# Editing an antibody Fv against a head-tail connector protein

The target is the head-tail connector protein of Carnobacterium maltaromaticum.

Target sequence: MGEKDLERIKNYVKVDHDFDDDLLQEQYELAEQEIIDSVDRKADINEMREIKQFNYAALILTKHFYDNRGVVSSQNMLKISHSYATLVQKIRGLWYVDH

Starting Fv, with heavy chain (HC) and light chain (LC) each numbered sequentially: VH: EVQLVESGGGLVQPGGSLRLSCAASGFTLDDYSMHWVRQAPGKGLEWVASIIPIVDWISYADSVKGRFTISADTSKNTAYLQMNSLRAEDTAVYYCARIPAASDYDPSYVDYWGQGTLVTVSS VL: DIQMTQSPSSLSASVGDRVTITCRASQSIINYLAWYQQKPGKAPKLLIYSASNLQSGVPSRFSGSRSGTDFTLTISSLQPEDFATYYCQQLDFADNILTFGQGTKVEIK

In silico complex, binder last:
């Protein structure tokens, strides 16, 4: 995870300070892993990152984690928006064609 | 105040090129879903292309693939539509449109439209 | 791909009439449908989002409803400023594509 990626994440989440940089990095990595686990737990993350829907879904999920950082977060991803769920289904379709 | 201002329309011959601009103000366009929608005279609304700049996610309508290129310059807060190999059927008013950010749980509608810019393709 | 079938293509009505316009989605889109009004020479204007939510500044005579994949825009008492063309729209979020209905032109009788 590079500094360029962190600036992109902070811009999407609308964070204009540095106090939560480590938290945001961890949340983004968690978000990527949650999507991979929903699609194919053995997937190569570098191949996943070539899918635009994956990269956008990871940002959406990171903002969800960050906006809810002061509460016990749900382990059930069904609380996330219809838009996110639709992206995950599309990622499964794209991934299955090649794997 | 959110505003979208299209420019770059005009009269062009078939086979020609034009570049449309959509200058955004009141928000940073790079993490929004930005769309071009066109309307031929007396006809309905037709989606043309989309971009989400922060992830470089671009989509095109079949009718324009290979001829049109959507892009964004985040330093200028501006989206572009490069139109090449123009045809008479590309004659339309071209609108720039914004979808709210996905994190708002209902990013399924256009919340702001530009005023449109007229492209006329005629010999 | 999701298709939106809008009907009627045009209608004639008098001031004070109740007007109903329908859109049918080719598959489920839950309640993620929007309605727009467009007057000649102007950009479309959002009326209804999420099937039934009135956009700020839109008169209460406009309403939207959903029954399965059928969506309805209703104008309870048509006013002179309501003579316009109306479009429904959905977003195919998986591919980031907007889809519009064909439009309904509401004309004065």
């Amino acid at each position: 995870m590079g500094e360029k990626d962190l600036e992109r994440i902070k811009n999407y989440v609308k964070v204009d300070h540095d106090f939560d940089d480590d938290l945001l990095q961890e949340q983004y990595e968690l978000a990527e892993q949650e999507i991979i686990d929903s699609v194919d737990r053995k997937a190569d993350i570098n191949e996943m990152r070539e899918i635009k829907q994956f990269n956008y879904a990871a940002l959406i999920l990171t903002k969800h984690f960050y906006d809810n950082r002061g509460v016990v977060s749900s382990q059930n991803m069904l609380k996330i928006s219809h838009s996110y769920a639709t992206l995950v289904q599309k990622i499964r379709g794209l991934w299955y064609v090649d794997h | 105040e959110v505003q979208l201002v299209e420019s770059g329309g005009g009269l062009v011959q078939p086979g020609g090129s034009l570049r449309l601009s959509c200058a955004a103000s009141g928000f940073t366009l790079d993490d929004y879903s930005m769309h071009w929608v066109r309307q031929a005279p007396g006809k309905g609304l037709e989606w043309v292309a989309s971009i989400i700049p922060i992830v470089d996610w671009i989509s095109y309508a079949d009718s324009v693939k290979g001829r049109f290129t959507i892009s964004a310059d985040t330093s200028k807060n501006t989206a572009y539509l490069q139109m090449n190999s123009l045809r008479a059927e590309d004659t339309a008013v071209y609108y720039c449109a914004r979808i709210p950010a996905a994190s708002d749980y209902d990013p399924s509608y256009v919340d702001y439209w530009g005023q449109g810019t007229l492209v006329t393709v005629s010999s | 791909d999701i298709q939106m079938t809008q009907s009627p293509s045009s209608l004639s009505a008098s001031v004070g009439d109740r007007v109903t316009i329908t859109c049918r989605a080719s598959q489920s889109i839950i309640n993620y449908l929007a309605w727009y009004q467009q007057k000649p020479g102007k950009a479309p204007k959002l009326l209804i989002y999420s099937a039934s939510n009135l956009q700020s500044g839109v008169p209460s005579r406009f309403s939207g409803s959903r029954s399965g994949t059928d969506f309805t825009l209703t104008i309870s008492s048509l006013q002179p400023e309501d003579f316009a063309t109306y479009y429904c729209q959905q977003l195919d979020f998986a591919d980031n594509i907007l889809t519009f209905g064909q439009g309904t032109k509401v004309e004065i009788k």

Every structure and binding effect described here is computed, not measured.

## HC p.Ala102Met + LC p.Asp95Ala

Problem. HC Ala102, in CDR-H3, rests against the target's Tyr56 and Ile60, while LC Asp95, in CDR-L3, forms a salt bridge with its Lys90. What follows from enlarging one and neutralizing the other?

Solution. The variant is a poorer predicted binder than the starting design, which remains the incumbent, or best so far. Met102 lies against target Tyr12 instead, and Ala95 has no lasting contact. Either the rearranged packing or the missing salt bridge could be responsible.

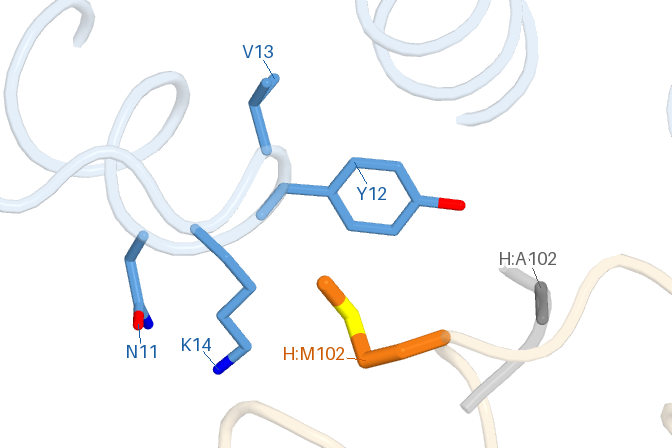
HC p.Ala102Met near target Asn11, Tyr12, Val13 and Lys14, with the old binder laid onto the new pose (old side chain gray, new orange, target blue). The close-ups each come from a single predicted structure, whose polar contacts are dashed; the text follows the consensus of the predictions, so the two can differ.

## HC p.Asp30Ile + LC p.Ala94Thr

Problem. HC Asp30, in CDR-H1, grazes target Asn11. LC Ala94 touches target Lys90 and hydrogen-bonds through its backbone to target Gln53. How do two branched replacements fare?

Solution. They make a poorer predicted binder. Thr94 keeps both interactions and adds target Thr86, but Ile30 finds no steady partner, and HC Asp31 loses its packing on target Tyr12. An exposed hydrophobic group may be costly, though neither edit is tested alone.

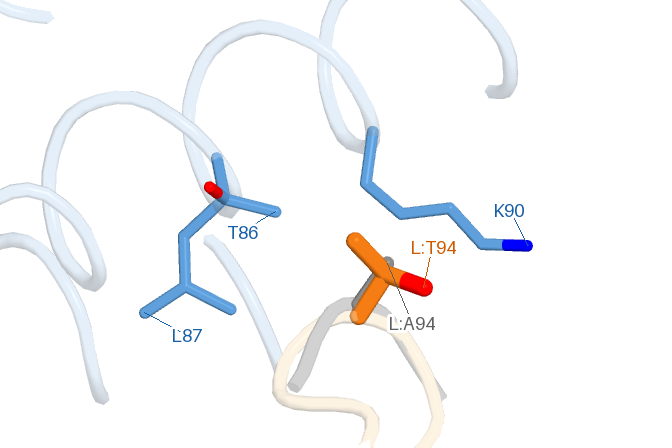
LC p.Ala94Thr with target Thr86, Leu87 and Lys90.

## HC p.Ile52Trp + HC p.Ile54Gln

Problem. In CDR-H2, Ile52 contacts the target's Tyr56, and Ile54 its Arg8, Tyr12 and Leu59. What if the first becomes aromatic and the second polar?

Solution. The result is a far poorer predicted binder, and it cannot be placed reliably on the target. Crowding by tryptophan and loss of hydrophobic contact at glutamine are both plausible causes.

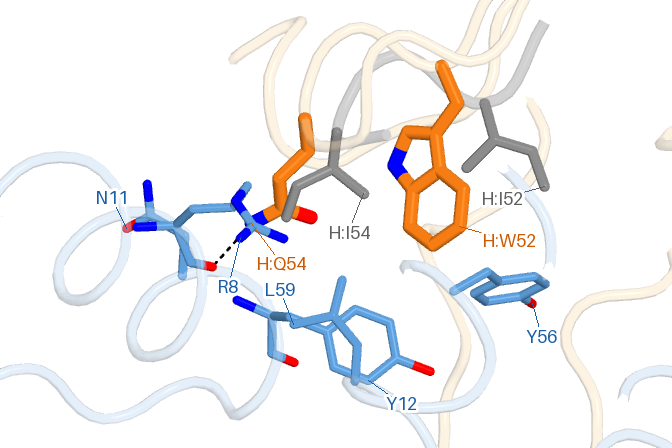
HC p.Ile52Trp + HC p.Ile54Gln with target Arg8, Asn11, Tyr12, Tyr56 and Leu59.

## HC p.Ile54Tyr

Problem. How does tyrosine compare with HC Ile54 against the target's Arg8, Tyr12 and Leu59?

Solution. Tyrosine gives a poorer predicted binder. It still packs against target Tyr12 and Leu59 and gains a hydrogen bond to the Tyr12 backbone, but it leaves Arg8, and HC Asp31 stops packing against Tyr12. A compact aliphatic group probably fits between these helical residues better.

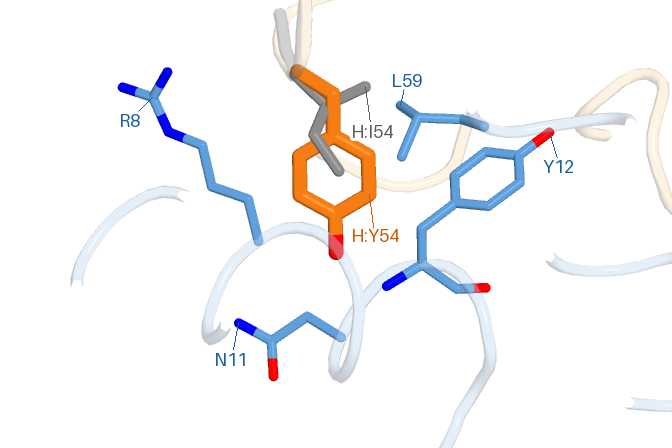
HC p.Ile54Tyr with target Arg8, Asn11, Tyr12 and Leu59.

## HC p.Tyr105Asp

Problem. Tyr105, in CDR-H3, makes no consistent contact with the target. What does aspartate do here?

Solution. This variant is a better predicted binder and becomes the incumbent. Asp105 has no consistent contact either, so the contacts leave the gain unexplained. An effect on loop shape or overall charge is possible.

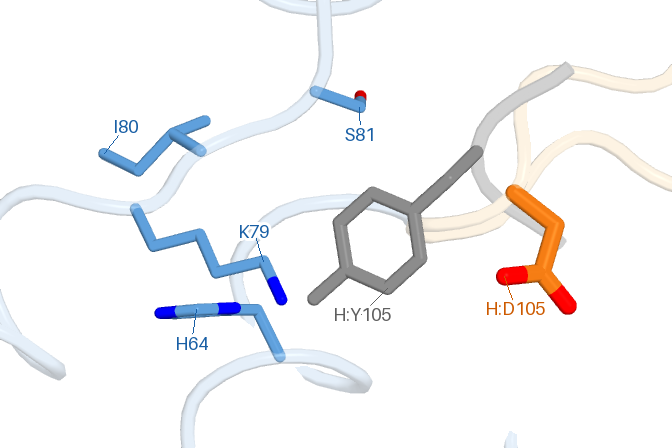
HC p.Tyr105Asp with target His64, Lys79, Ile80 and Ser81.

## HC p.Ile52Tyr

Problem. HC Ile52 sits against target Tyr56. What comes of putting a second ring beside that one?

Solution. A far poorer predicted binder emerges. Tyr52 still meets target Tyr56, but HC Ala102 no longer packs against the target's Tyr56 and Ile60, nor HC Asp31 against its Tyr12. Together with the tryptophan variant, this suggests too little room for an aromatic side chain.

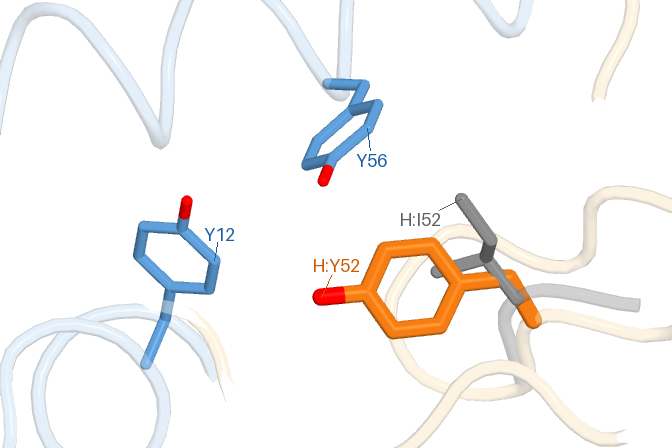
HC p.Ile52Tyr with target Tyr12 and Tyr56.

## HC p.Trp57Ser

Problem. Trp57, in CDR-H2, lies across the target's Lys52, Gln53, Tyr56 and Leu87. How does the design respond to a small polar residue here?

Solution. It becomes a far poorer predicted binder, with no dependable docking position. The broad indole ring probably anchors the interface by covering a surface that serine cannot span.

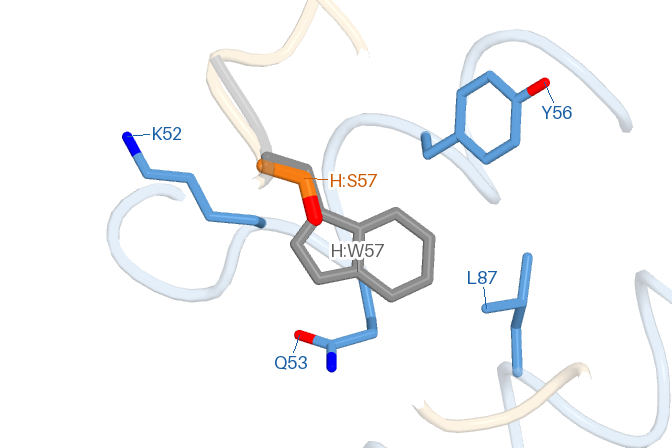
HC p.Trp57Ser with target Lys52, Gln53, Tyr56 and Leu87, the variant laid onto the earlier design's pose.

## HC p.Asp56Gly + HC p.Asp106Ser

Problem. Asp56, in CDR-H2, forms a salt bridge with target Lys52. Asp106, in CDR-H3, packs against and hydrogen-bonds to target Ser81, His82 and Ser83. What happens without these two carboxylates?

Solution. The variant is a poorer predicted binder than the incumbent. Gly56 only brushes target Lys52, and Ser106 holds no steady contact. LC Phe93 shifts from the target's His82 toward its Tyr56 and Leu87, while HC Asp104 loses a hydrogen bond to target His64. The lost polar interactions likely matter, but the two edits cannot be weighed separately.

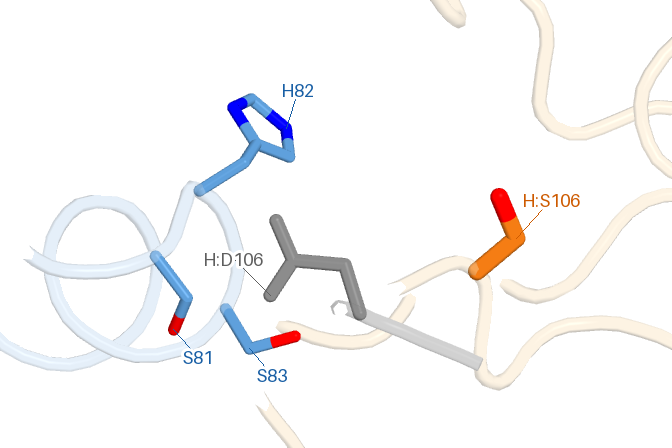
HC p.Asp106Ser with target Ser81, His82 and Ser83.

## HC p.Ala101Leu

Problem. Ala101, in CDR-H3, only just reaches the target's Tyr12 and Tyr56. What does a longer aliphatic side chain do?

Solution. Leucine yields a better predicted binder, the new incumbent. Leu101 packs against both tyrosines, apparently filling space that alanine leaves empty. That seems to outweigh the packing given up by HC Asp31 on target Tyr12 and by HC Ala102 on target Tyr56 and Ile60.

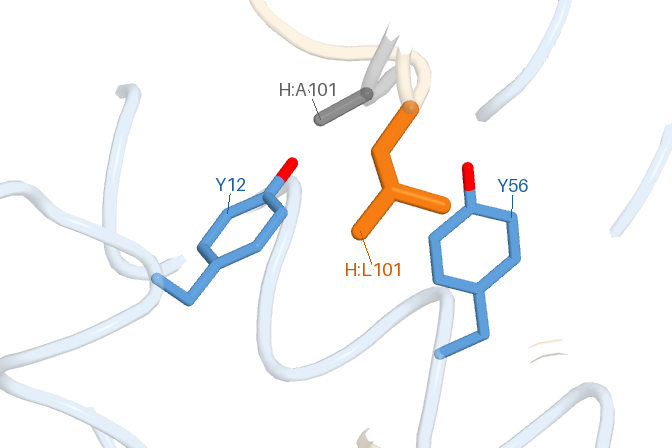
HC p.Ala101Leu with target Tyr12 and Tyr56.

## LC p.Ile30Asp + LC p.Tyr32Phe

Problem. In CDR-L1, Ile30 and Tyr32 both touch target His82. What is the effect of adding a charge at one and removing the hydroxyl from the other?

Solution. The pair makes a better predicted binder, and both edits enter the incumbent. Phe32 stays against target His82, while Asp30 has no stable contact. Nothing in those contacts accounts for the gain, and neither edit can be credited alone.

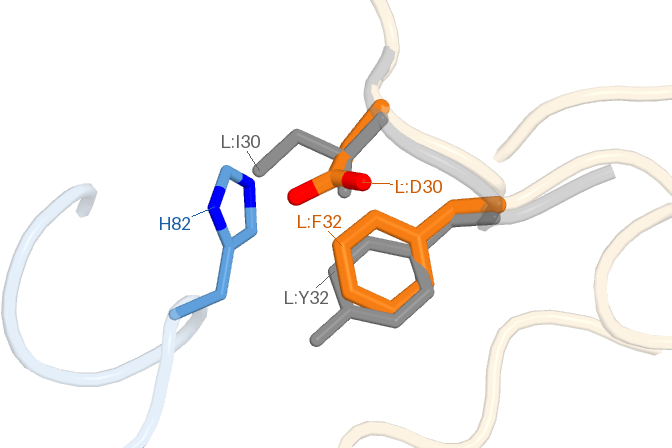
LC p.Ile30Asp + LC p.Tyr32Phe with target His82.

## LC p.Phe32Leu

Problem. LC Phe32 meets target His82 with its ring. How does leucine compare?

Solution. The variant is about as good a predicted binder, and the incumbent stays. Leu32 keeps the contact with target His82, which LC Asp30 now touches too. Nonpolar packing, aromatic or not, appears sufficient.

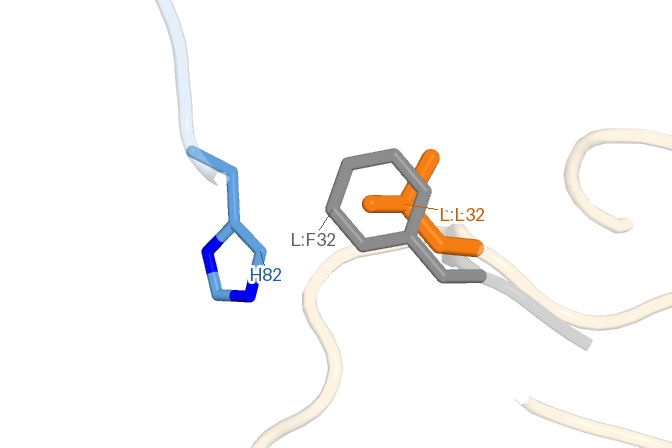
LC p.Phe32Leu with target His82.

## HC p.Val55Ala + HC p.Asp56Asn

Problem. HC Val55 contacts the target's Asn55 and Tyr56, and HC Asp56 pairs with its Lys52. What if the valine shrinks and the aspartate becomes an amide?

Solution. These edits leave a poorer predicted binder. Ala55 retains only target Tyr56, and Asn56 scarcely reaches target Lys52. Both variants lacking this salt bridge fall behind, which hints that the charge matters, although each carries a second edit.

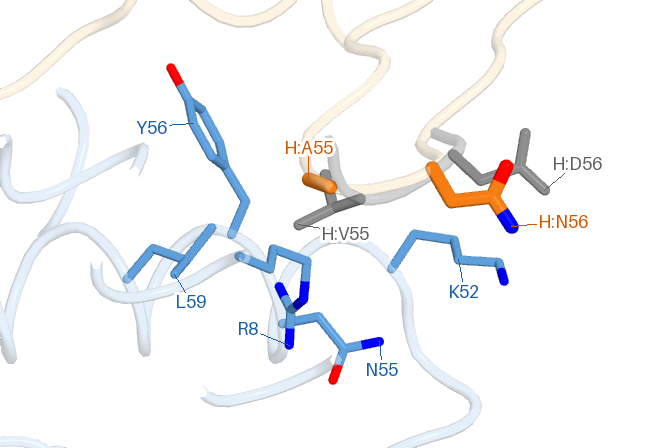
HC p.Val55Ala + HC p.Asp56Asn with target Arg8, Lys52, Asn55, Tyr56 and Leu59.

## LC p.Phe93Trp

Problem. In the incumbent, Phe93 of CDR-L3 rests on target His82, Ser83 and Thr86. What does a larger ring system change?

Solution. It is neither a clearly better nor a clearly poorer predicted binder, so phenylalanine remains. Trp93 touches the same three residues, suggesting that the extra bulk fits but adds little.

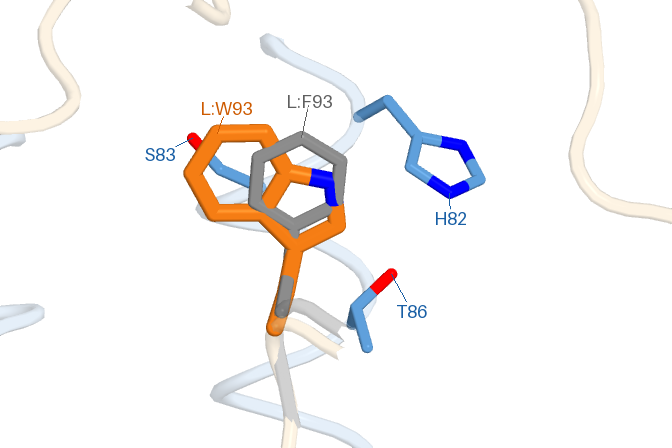
LC p.Phe93Trp with target His82, Ser83 and Thr86.

## HC p.Asp104Val

Problem. Asp104, in CDR-H3, hydrogen-bonds to target His64 and lies near the similarly charged target Asp67. How does valine fare here?

Solution. Valine gives a comparable predicted binder, and the incumbent is unchanged. Val104 makes only glancing contact with target Asp67. Losing the hydrogen bond and relieving the repulsion may roughly cancel.

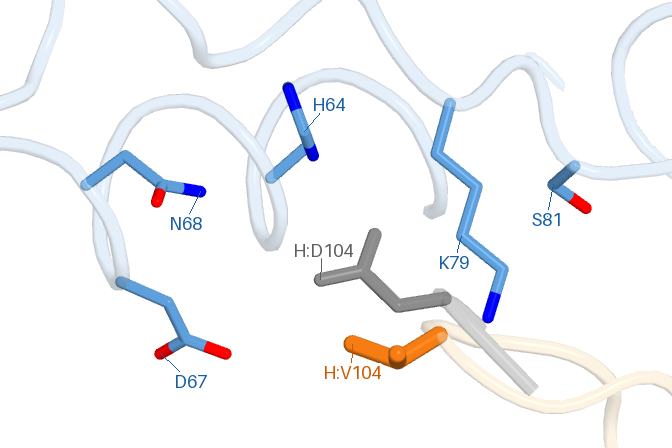
HC p.Asp104Val with target His64, Asp67, Asn68, Lys79 and Ser81.

## HC p.Ala102Leu

Problem. HC Ala102 now hydrogen-bonds through its backbone to target Tyr12 and Tyr56. What does leucine do in its place?

Solution. This one is a poorer predicted binder. Leu102 keeps those bonds and packs against target Tyr56, Ile60 and Ser83, but HC Asp106 loses its hydrogen bonds to the backbone of target His82 and Ser83. As may also be true of methionine, the added bulk probably displaces the loop.

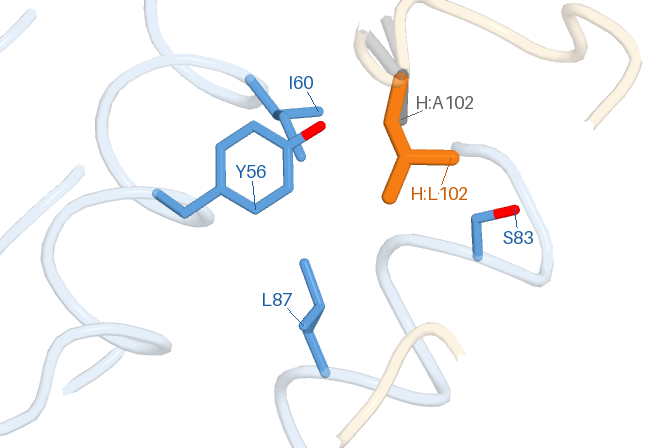
HC p.Ala102Leu with target Tyr56, Ile60, Ser83 and Leu87.

## What this target wants

The best design carries HC p.Ala101Leu + HC p.Tyr105Asp + LC p.Ile30Asp + LC p.Tyr32Phe. It is a far better predicted binder than the start, with a confidently modelled interface.

Final sequence: VH: EVQLVESGGGLVQPGGSLRLSCAASGFTLDDYSMHWVRQAPGKGLEWVASIIPIVDWISYADSVKGRFTISADTSKNTAYLQMNSLRAEDTAVYYCARIPLASDDDPSYVDYWGQGTLVTVSS VL: DIQMTQSPSSLSASVGDRVTITCRASQSIDNFLAWYQQKPGKAPKLLIYSASNLQSGVPSRFSGSRSGTDFTLTISSLQPEDFATYYCQQLDFADNILTFGQGTKVEIK

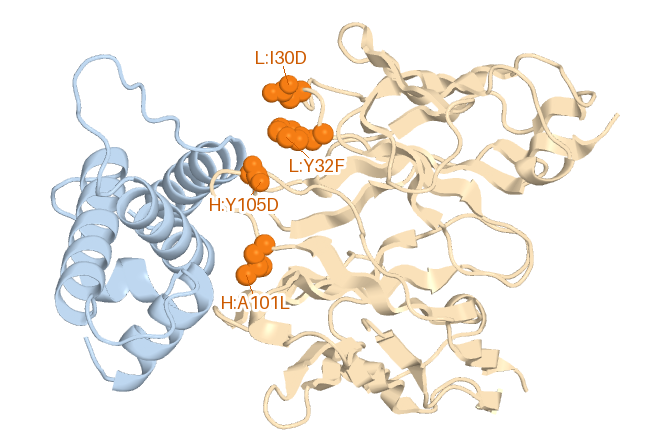
The final complex, with the target pale blue, the binder pale orange and side chains that differ from the start as orange spheres.

The predictions favor a closely fitted hydrophobic core around the target's Tyr12 and Tyr56: the broad ring of HC Trp57, compact aliphatic side chains at HC 52 and 54, leucine at HC 101 and a small residue at HC 102. Beside target His82, phenylalanine or leucine serves at LC 32, and phenylalanine or tryptophan at LC 93.

Around that core, they favor keeping HC Val55 and the aspartates at HC 56, HC 106 and LC 95, which meet the target's Lys52, His82–Ser83 and Lys90 respectively, though the evidence for all four comes from paired edits. Aspartate is also favored at HC 105, for reasons the contacts do not reveal.

The edits to avoid, by these predictions, put aromatic rings at HC 52 or 54, add bulk at HC 102 or cut HC Trp57 down to a small residue. A new contact is no guarantee of progress, since it can come at the expense of a neighbor's.